# Mutating an antibody Fv against a Prosthecobacter putative nucleic acid-binding protein

The target, a putative nucleic acid-binding protein from Prosthecobacter: MTVVVDINVLLDVFQRREPYYAASAAVLNQIMNGRMVGICPAHGLTTLFYLARRHGTQVDAEAVIDRVLEYFEVVSLDKSEWERARSLPMDDFEDAAIAVTAEKSGALFIVTRNEGDFVSSPVPAVSPASFLSRMS

The starting Fv, numbered sequentially along each chain: VH: QVQLVQSGAEVKKPGASVKVSCKASGYTDIIGRIHWVRQAPGQRLEWMGWINLYNDRKKYSQKFQGRVTITRDTSASTAYMELSSLRSEDTAVYYCAGSELDFLYGPGLAYWGQGTLVTVSS VL: DIQMTQSPSTLSASVGDRVTITCRASQSVSSYLAWYQQKPGKAPKLLIYDASSLQSGVPSRFSGSGSGTEFTLTISSLQPDDFATYYCQQERRRPYTFGQGTKVEIK

Structure prediction before any mutation:
Amino acid sequence: MTVVVDINVLLDVFQRREPYYAASAAVLNQIMNGRMVGICPAHGLTTLFYLARRHGTQVDAEAVIDRVLEYFEVVSLDKSEWERARSLPMDDFEDAAIAVTAEKSGALFIVTRNEGDFVSSPVPAVSPASFLSRMS
Amino acid sequence: QVQLVQSGAEVKKPGASVKVSCKASGYTDIIGRIHWVRQAPGQRLEWMGWINLYNDRKKYSQKFQGRVTITRDTSASTAYMELSSLRSEDTAVYYCAGSELDFLYGPGLAYWGQGTLVTVSS
Amino acid sequence: DIQMTQSPSTLSASVGDRVTITCRASQSVSSYLAWYQQKPGKAPKLLIYDASSLQSGVPSRFSGSGSGTEFTLTISSLQPDDFATYYCQQERRRPYTFGQGTKVEIK
């Protein structure tokens, strides 16, 4: 099983964001132990570093990136795939890029706390909690 | 309740190869990776590499790249470490160790096999 | 490679003593540091992970502290079972290197 993980799910864990931490951590643990393939969009890495550095040191942000690179596949888009992201009927450009990343990767789901932002996505979005319910 | 059981001690000549097995049993679902660590007599522990038991991903210490091969048998929850072109300085106790994986934390190596003594002598 | 240096190499102590062992990394390892206890002829035993988190089943007299390049293992009141060699290990960057060890001996 392959999933794309939205940056906010990663931040839930790295920044211990309650009440979301437990469900987000459980999803990441499935990827970490190799039971499923987790995709991080390549453009999300720089956003993750920026946000991690705002709430910590540069060393903390580097460690976050190293952890993601250790356990996740990183997928980049070429120009035509960026053009497809711009053509999707989605309000947020970054969300459209996540959706194309998921489509390109053959992912079954986008795991995100913002499911409503992905209603028009070619790949369905699920919250961490909803994803875990489907697995039980 | 997780147990790692290794194959028995071996005596090898220089230039030979050795293959050590590590069988995981118990609640093995919490172990994502099997690491290999060796300890020469009177020396510090030395990390050699790891394998993921579920998806065949592996990483090696650069020092052992080209001489070490770590493999798994998914049907038996077993990892193997093969070290080739043995030298006398490869005489050591070889351990397998399992980590409980936590994405946020460095989890350490919580589960250890009993160790396998490999003696390389001419 | 990140080099890990422990001090002291050997420590003599009595039951009931407070024991402190330090570990220094040649570059920052953030919080990715573990402490192990090893007795002769036995495999290492995990005591502390993530610099300060106590492993399940380890007595509360053991504690870890530090981040970045300097770390400390403390035994608040040494017990007979604690005479052993102690190793730190960093998990930040492969290869995951160990310190040279600190042997705690009975005085």

All structures and effects described here came from computation, not from experiment.

## 1. VL S30Y

VL S30Y was inferior by the score, and the starting design remained the baseline. In CDR-L1, Ser30 had only grazed the target's Asp60 and Ala63. The tyrosine mutant could not be placed on the target with confidence, so its contacts offered no explanation.

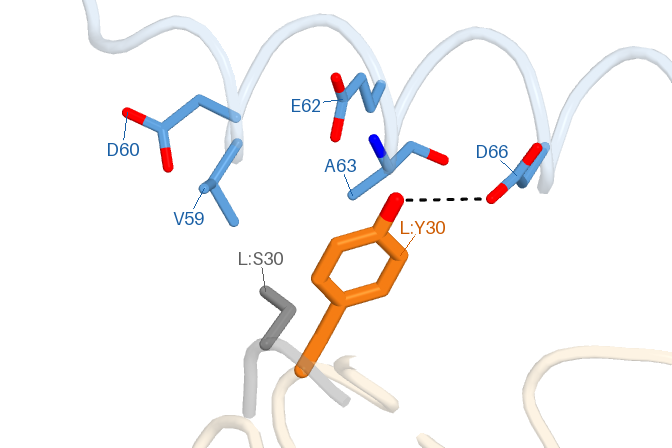
VL S30Y, with the old side chain in gray, the new one in orange, and target residues Val59, Asp60, Glu62, Ala63 and Asp66 in blue. Only one of the repeated predictions is pictured each time, with dashes for its possible hydrogen bonds; the text follows the consensus of the predictions, so the two can differ.

## 2. VH S99M

Predicted binding was improved by VH S99M, which joined the baseline. Ser99 in CDR-H3 had made no consistent contact, whereas methionine just reached the target's Met32 and Tyr71. The longer, nonpolar side chain may have helped cover this hydrophobic patch. Elsewhere, VH Leu101 gained packing against target Asn29 and VL Tyr32 a hydrogen bond to the backbone of target Ala63, while VH Phe103 left target Leu10 and VL Arg92 lost its salt bridge to target Glu62.

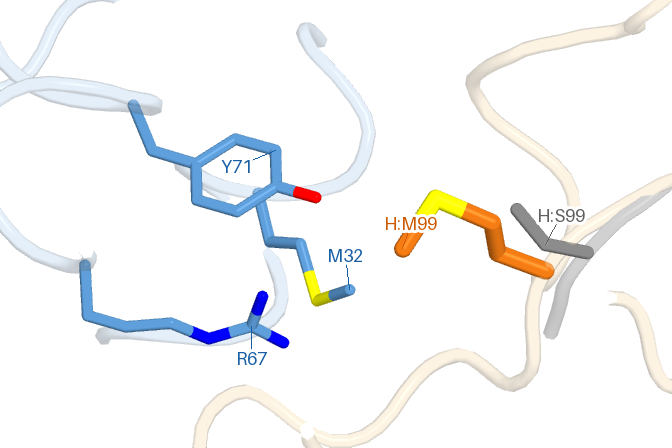
VH S99M with target residues Met32, Arg67 and Tyr71.

## 3. VH R33M and R57K

Together, VH R33M and R57K were strongly disfavored by the calculation. Arg33 in CDR-H1 had held the target's Glu70 through a salt bridge, packing and a hydrogen bond to its backbone, and had also rested against target Tyr71. Methionine kept only the Tyr71 contact. In CDR-H2, Lys57 preserved the salt bridge to target Glu73.

Losing the charge at VH position 33 was therefore the likelier cause, although neither mutation was tested alone. New contacts, including a hydrogen bond from VH Trp50 to target Glu70, did not compensate.

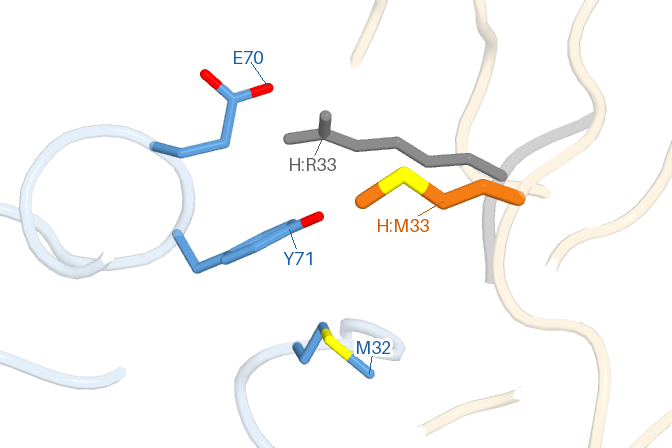
VH R33M with target residues Met32, Glu70 and Tyr71.

## 4. VH F103H

Predicted affinity decreased with VH F103H. Phe103 in CDR-H3 had nestled among the target's Phe14, Leu28, Met32, Arg67, Tyr71 and Phe72, its backbone hydrogen-bonded to target Asn29 and Arg67. Histidine kept no stable contact, and nearby VH Leu101 and Leu104 also lost some packing. Its smaller, more polar ring was probably a poor match for this largely hydrophobic pocket.

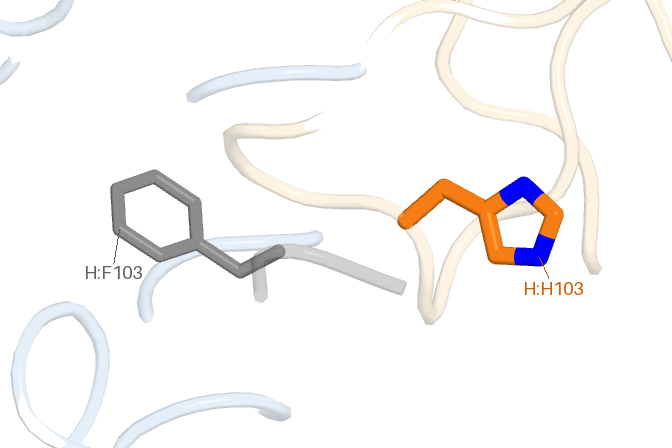
VH F103H, with the old binder laid onto the new pose and no target residue near enough to draw.

## 5. VH G106S

The calculation disfavored VH G106S. Glycine and serine at this CDR-H3 position both merely brushed target Arg67, so the contacts changed elsewhere. VH Phe103 regained target Leu10, but VH Leu101 left target Asn29, and VH Arg33 and VL Tyr32 lost hydrogen bonds to the target backbone. Glycine permits backbone shapes that other residues resist, and the loop may have depended on that freedom.

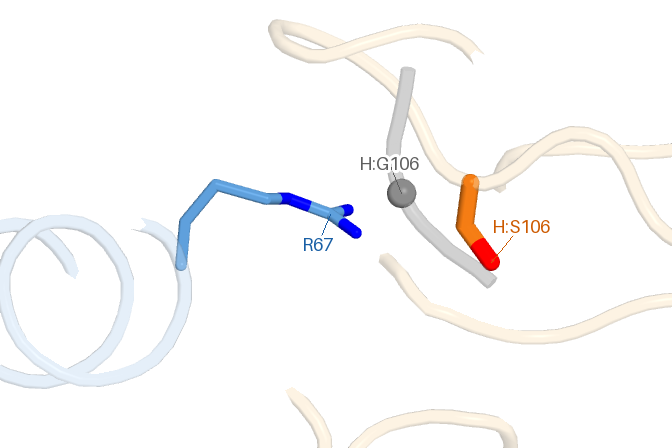
VH G106S with target residue Arg67.

## 6. VH F103Y

VH F103Y greatly reduced predicted binding. Tyrosine lay against the target's Val13, Ala25, Asn29 and Met32 and hydrogen-bonded to Asn29, but gave up phenylalanine's contacts with Phe14, Leu28, Arg67, Tyr71 and Phe72. Burying a hydroxyl takes both room and a polar partner. The pocket may have lacked these, pushing the ring into a less favorable position.

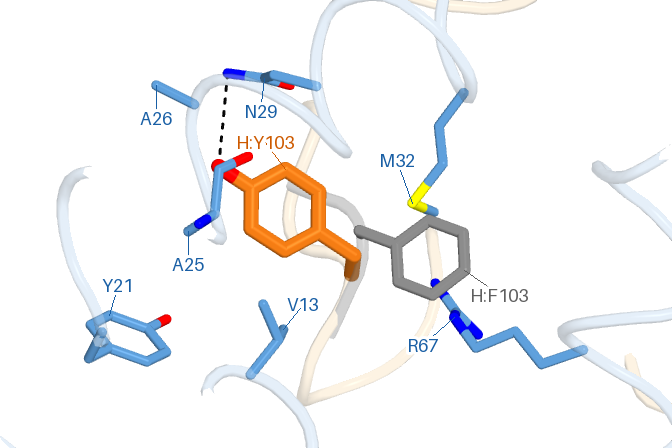
VH F103Y with target residues including Val13, Ala25, Asn29 and Met32.

## 7. VL S31N

VL S31N was superior by the score and was carried forward alongside VH S99M. Ser31 in CDR-L1 had no lasting contact, and asparagine came only lightly against target Val59. Meanwhile, VH Arg33 and VL Tyr32 lost their hydrogen bonds to the backbones of target Glu70 and Ala63, respectively. These changes did not readily explain the gain.

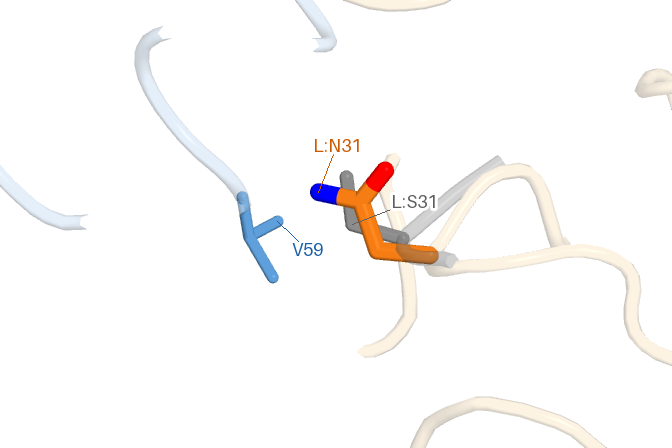
VL S31N with target residue Val59.

## 8. VH G106E

With VH G106E, predicted affinity decreased sharply. Glutamate formed a salt bridge with target Arg67, which glycine had scarcely reached, but VL Tyr32 lost both its hydrogen bond and its packing with target Asp66. Taken with the serine mutant, this suggested that a side chain here disturbed the surrounding interface, at a cost that even a complementary charge could not repay.

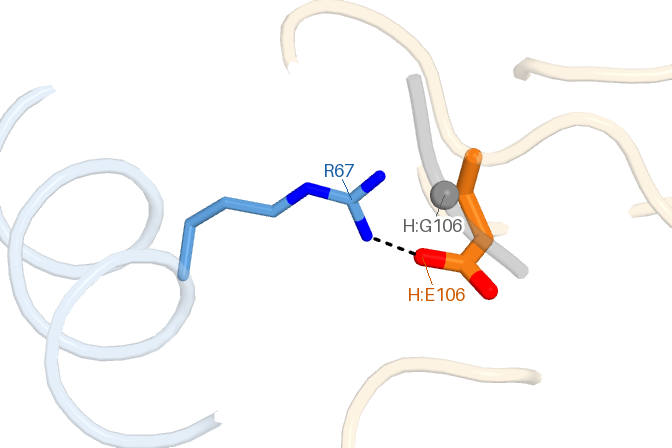
VH G106E with target residue Arg67.

## 9. VH F103N

The VH F103N mutant was far inferior by the score. In the current baseline, phenylalanine contacted the target's Leu10, Leu28, Arg67, Val68, Tyr71 and Phe72. Asparagine made only a backbone hydrogen bond to target Asn29. The binder shifted on the target, and VH Leu104 came away from target Phe14 and Arg16. Polar contacts appeared elsewhere, including a salt bridge from VH Arg57 to target Glu73, but apparently could not replace a buried ring.

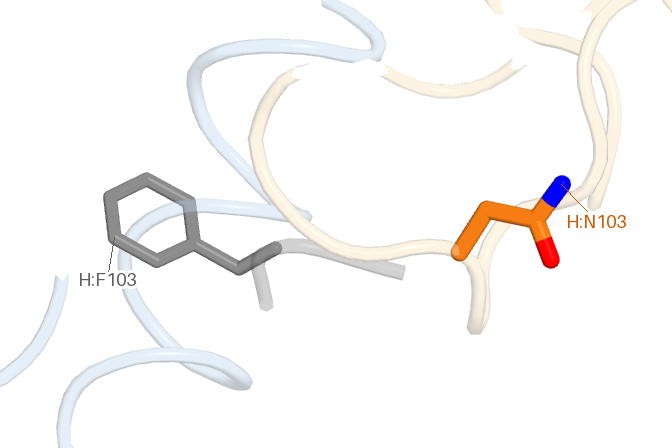
VH F103N, with the old binder laid onto the new pose and no target residue within drawing range.

## 10. VL Y32E

Predicted binding was greatly reduced by VL Y32E. Tyr32 in CDR-L1 had leaned on target Asp66 and hydrogen-bonded to it. Glutamate exchanged these contacts for a salt bridge with target Arg67. The likely costs were the loss of aromatic packing and a negative charge introduced near the acidic Asp66.

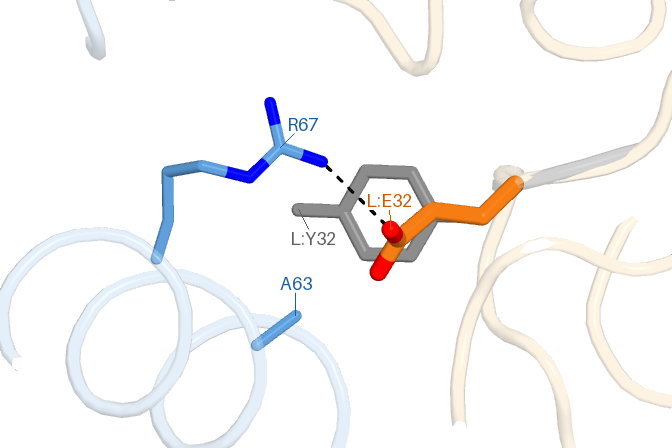
VL Y32E with target residues Ala63 and Arg67, the old binder laid onto the new pose.

## 11. VH F103T

The calculation strongly disfavored VH F103T. No reliable pose emerged, so threonine's contacts could not be compared with those of phenylalanine in the pocket. A short, polar, branched side chain would presumably leave much of that space unfilled, in keeping with the histidine and asparagine results.

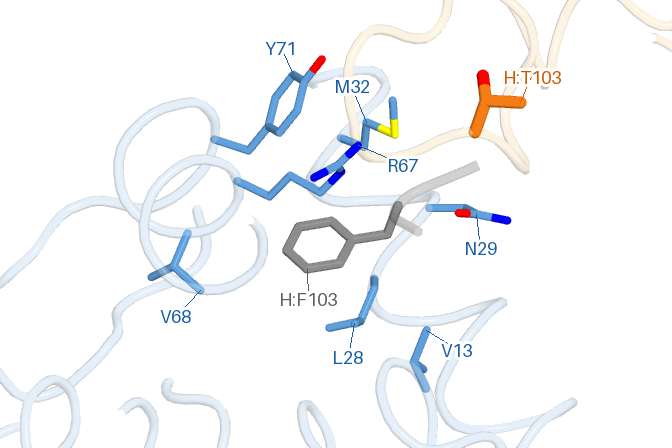
VH F103T laid onto the earlier design's pose, with target residues including Leu28, Met32, Arg67, Val68 and Tyr71.

## 12. VH Y54L and R57Y

The CDR-H2 pair VH Y54L and R57Y was inferior by the score. Leu54 kept tyrosine's packing against the target's Gly34 and Arg35 and added Asn33, but lost the hydrogen bond to Arg35. At position 57, arginine's glancing contact with target Glu70 became an equally faint one between tyrosine and target Glu73. The missing hydrogen bond or the loss of positive charge near these glutamates could have mattered, but the pair did not separate the two.

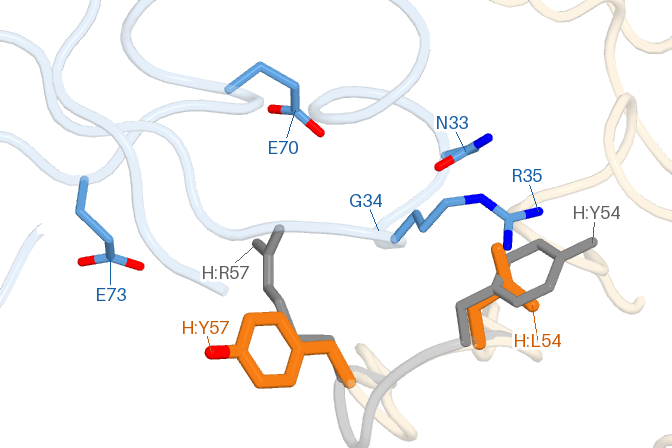
VH Y54L and R57Y with target residues Asn33, Gly34, Arg35, Glu70 and Glu73.

## 13. VH T28E and I31A

Predicted affinity increased with VH T28E and I31A, and both entered the baseline. Neither original CDR-H1 residue had engaged the target consistently. Glu28 now just reached target Arg35, and Ala31 skimmed target Met32 and Asn33. Glutamate may have added a loose electrostatic attraction, and the smaller alanine may have let the loop settle closer. The contacts were slight, however, and neither mutation could be credited alone.

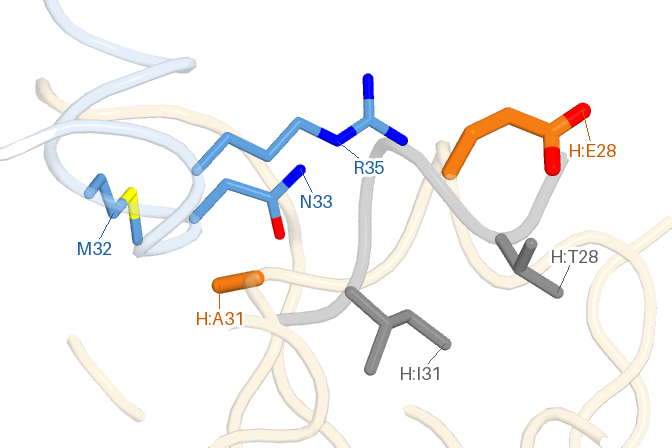
VH T28E and I31A with target residues Met32, Asn33 and Arg35.

## 14. VL Y32F

VL Y32F left predicted binding essentially unchanged, and the baseline kept tyrosine. Phenylalanine lost the hydrogen bond to target Asp66 but still lay against it and also reached target Ala63. Elsewhere, VL Arg94 gained a salt bridge to target Glu70. Set beside Y32E, this result suggested that the ring mattered more than its hydroxyl.

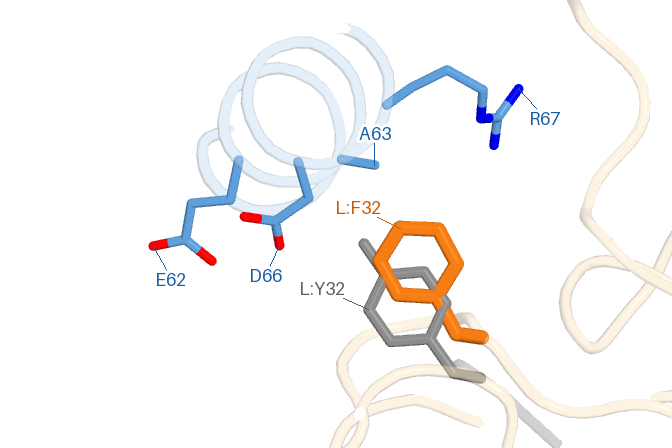
VL Y32F with target residues Glu62, Ala63, Asp66 and Arg67.

## 15. VH L101W

VH L101W was far inferior by the score. Leu101 in CDR-H3 had fitted against the target's Asn29, Met32 and Asn33. Tryptophan kept Asn29 and Met32, added Ala25 and hydrogen-bonded to Asn29, but lost Asn33. The backbone hydrogen bond from VH Gly32 to target Asn33 also disappeared. The bulky indole probably disrupted a close fit that leucine had allowed.

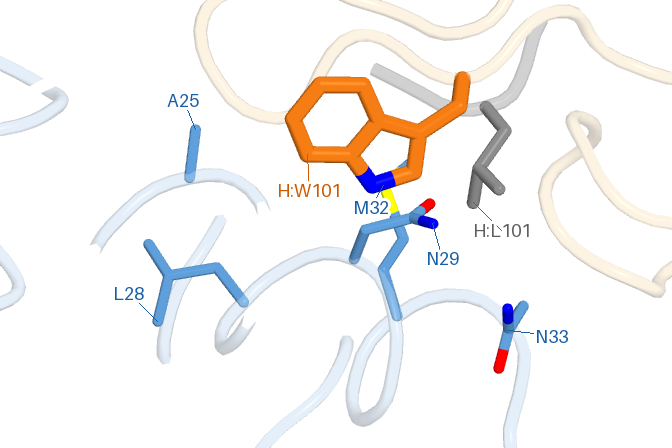
VH L101W with target residues Ala25, Leu28, Asn29, Met32 and Asn33.

## The final design and what the target wanted

The best design was mutant 13, which carried VH T28E, I31A and S99M together with VL S31N. It was far superior to the start by the score, and its interface was predicted with confidence.

Its sequence: VH: QVQLVQSGAEVKKPGASVKVSCKASGYEDIAGRIHWVRQAPGQRLEWMGWINLYNDRKKYSQKFQGRVTITRDTSASTAYMELSSLRSEDTAVYYCAGMELDFLYGPGLAYWGQGTLVTVSS VL: DIQMTQSPSTLSASVGDRVTITCRASQSVSNYLAWYQQKPGKAPKLLIYDASSLQSGVPSRFSGSGSGTEFTLTISSLQPDDFATYYCQQERRRPYTFGQGTKVEIK

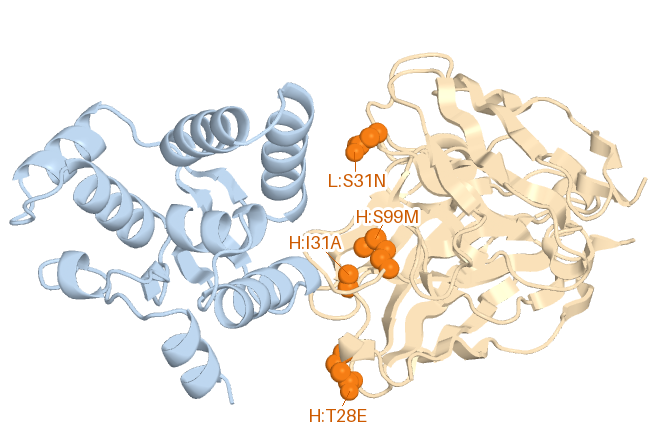
The final complex, with the target in pale blue, the binder in pale orange and the side chains that differ from the start as orange spheres.

Above all, the predictions favored a hydrophobic CDR-H3 centered on VH Phe103, seated among the target's Phe14, Leu28, Met32, Tyr71 and Phe72. Histidine, asparagine, threonine and even tyrosine were disfavored there. Beside it, leucine suited VH position 101 much better than tryptophan. VH Leu104, never mutated, covered target Val13, Phe14 and Tyr21, and the loop's backbone hydrogen-bonded to target Arg67.

Around this core, the favored design paired VH Arg33 and Arg57 with target Glu70 and Glu73, and VH Tyr54 hydrogen-bonded to target Arg35, although these positions were tested only in double mutants. At VL position 32, either tyrosine or phenylalanine supplied a suitable ring against target Asp66.

The predicted gains all came from positions that had lacked consistent contact and then made light ones. The calculation thus favored refining those margins while preserving the core and VH Gly106. It disfavored polar replacements in the pocket, tryptophan's bulk at VH position 101, and glutamate at VH position 106 or VL position 32, despite the salt bridge each formed with target Arg67.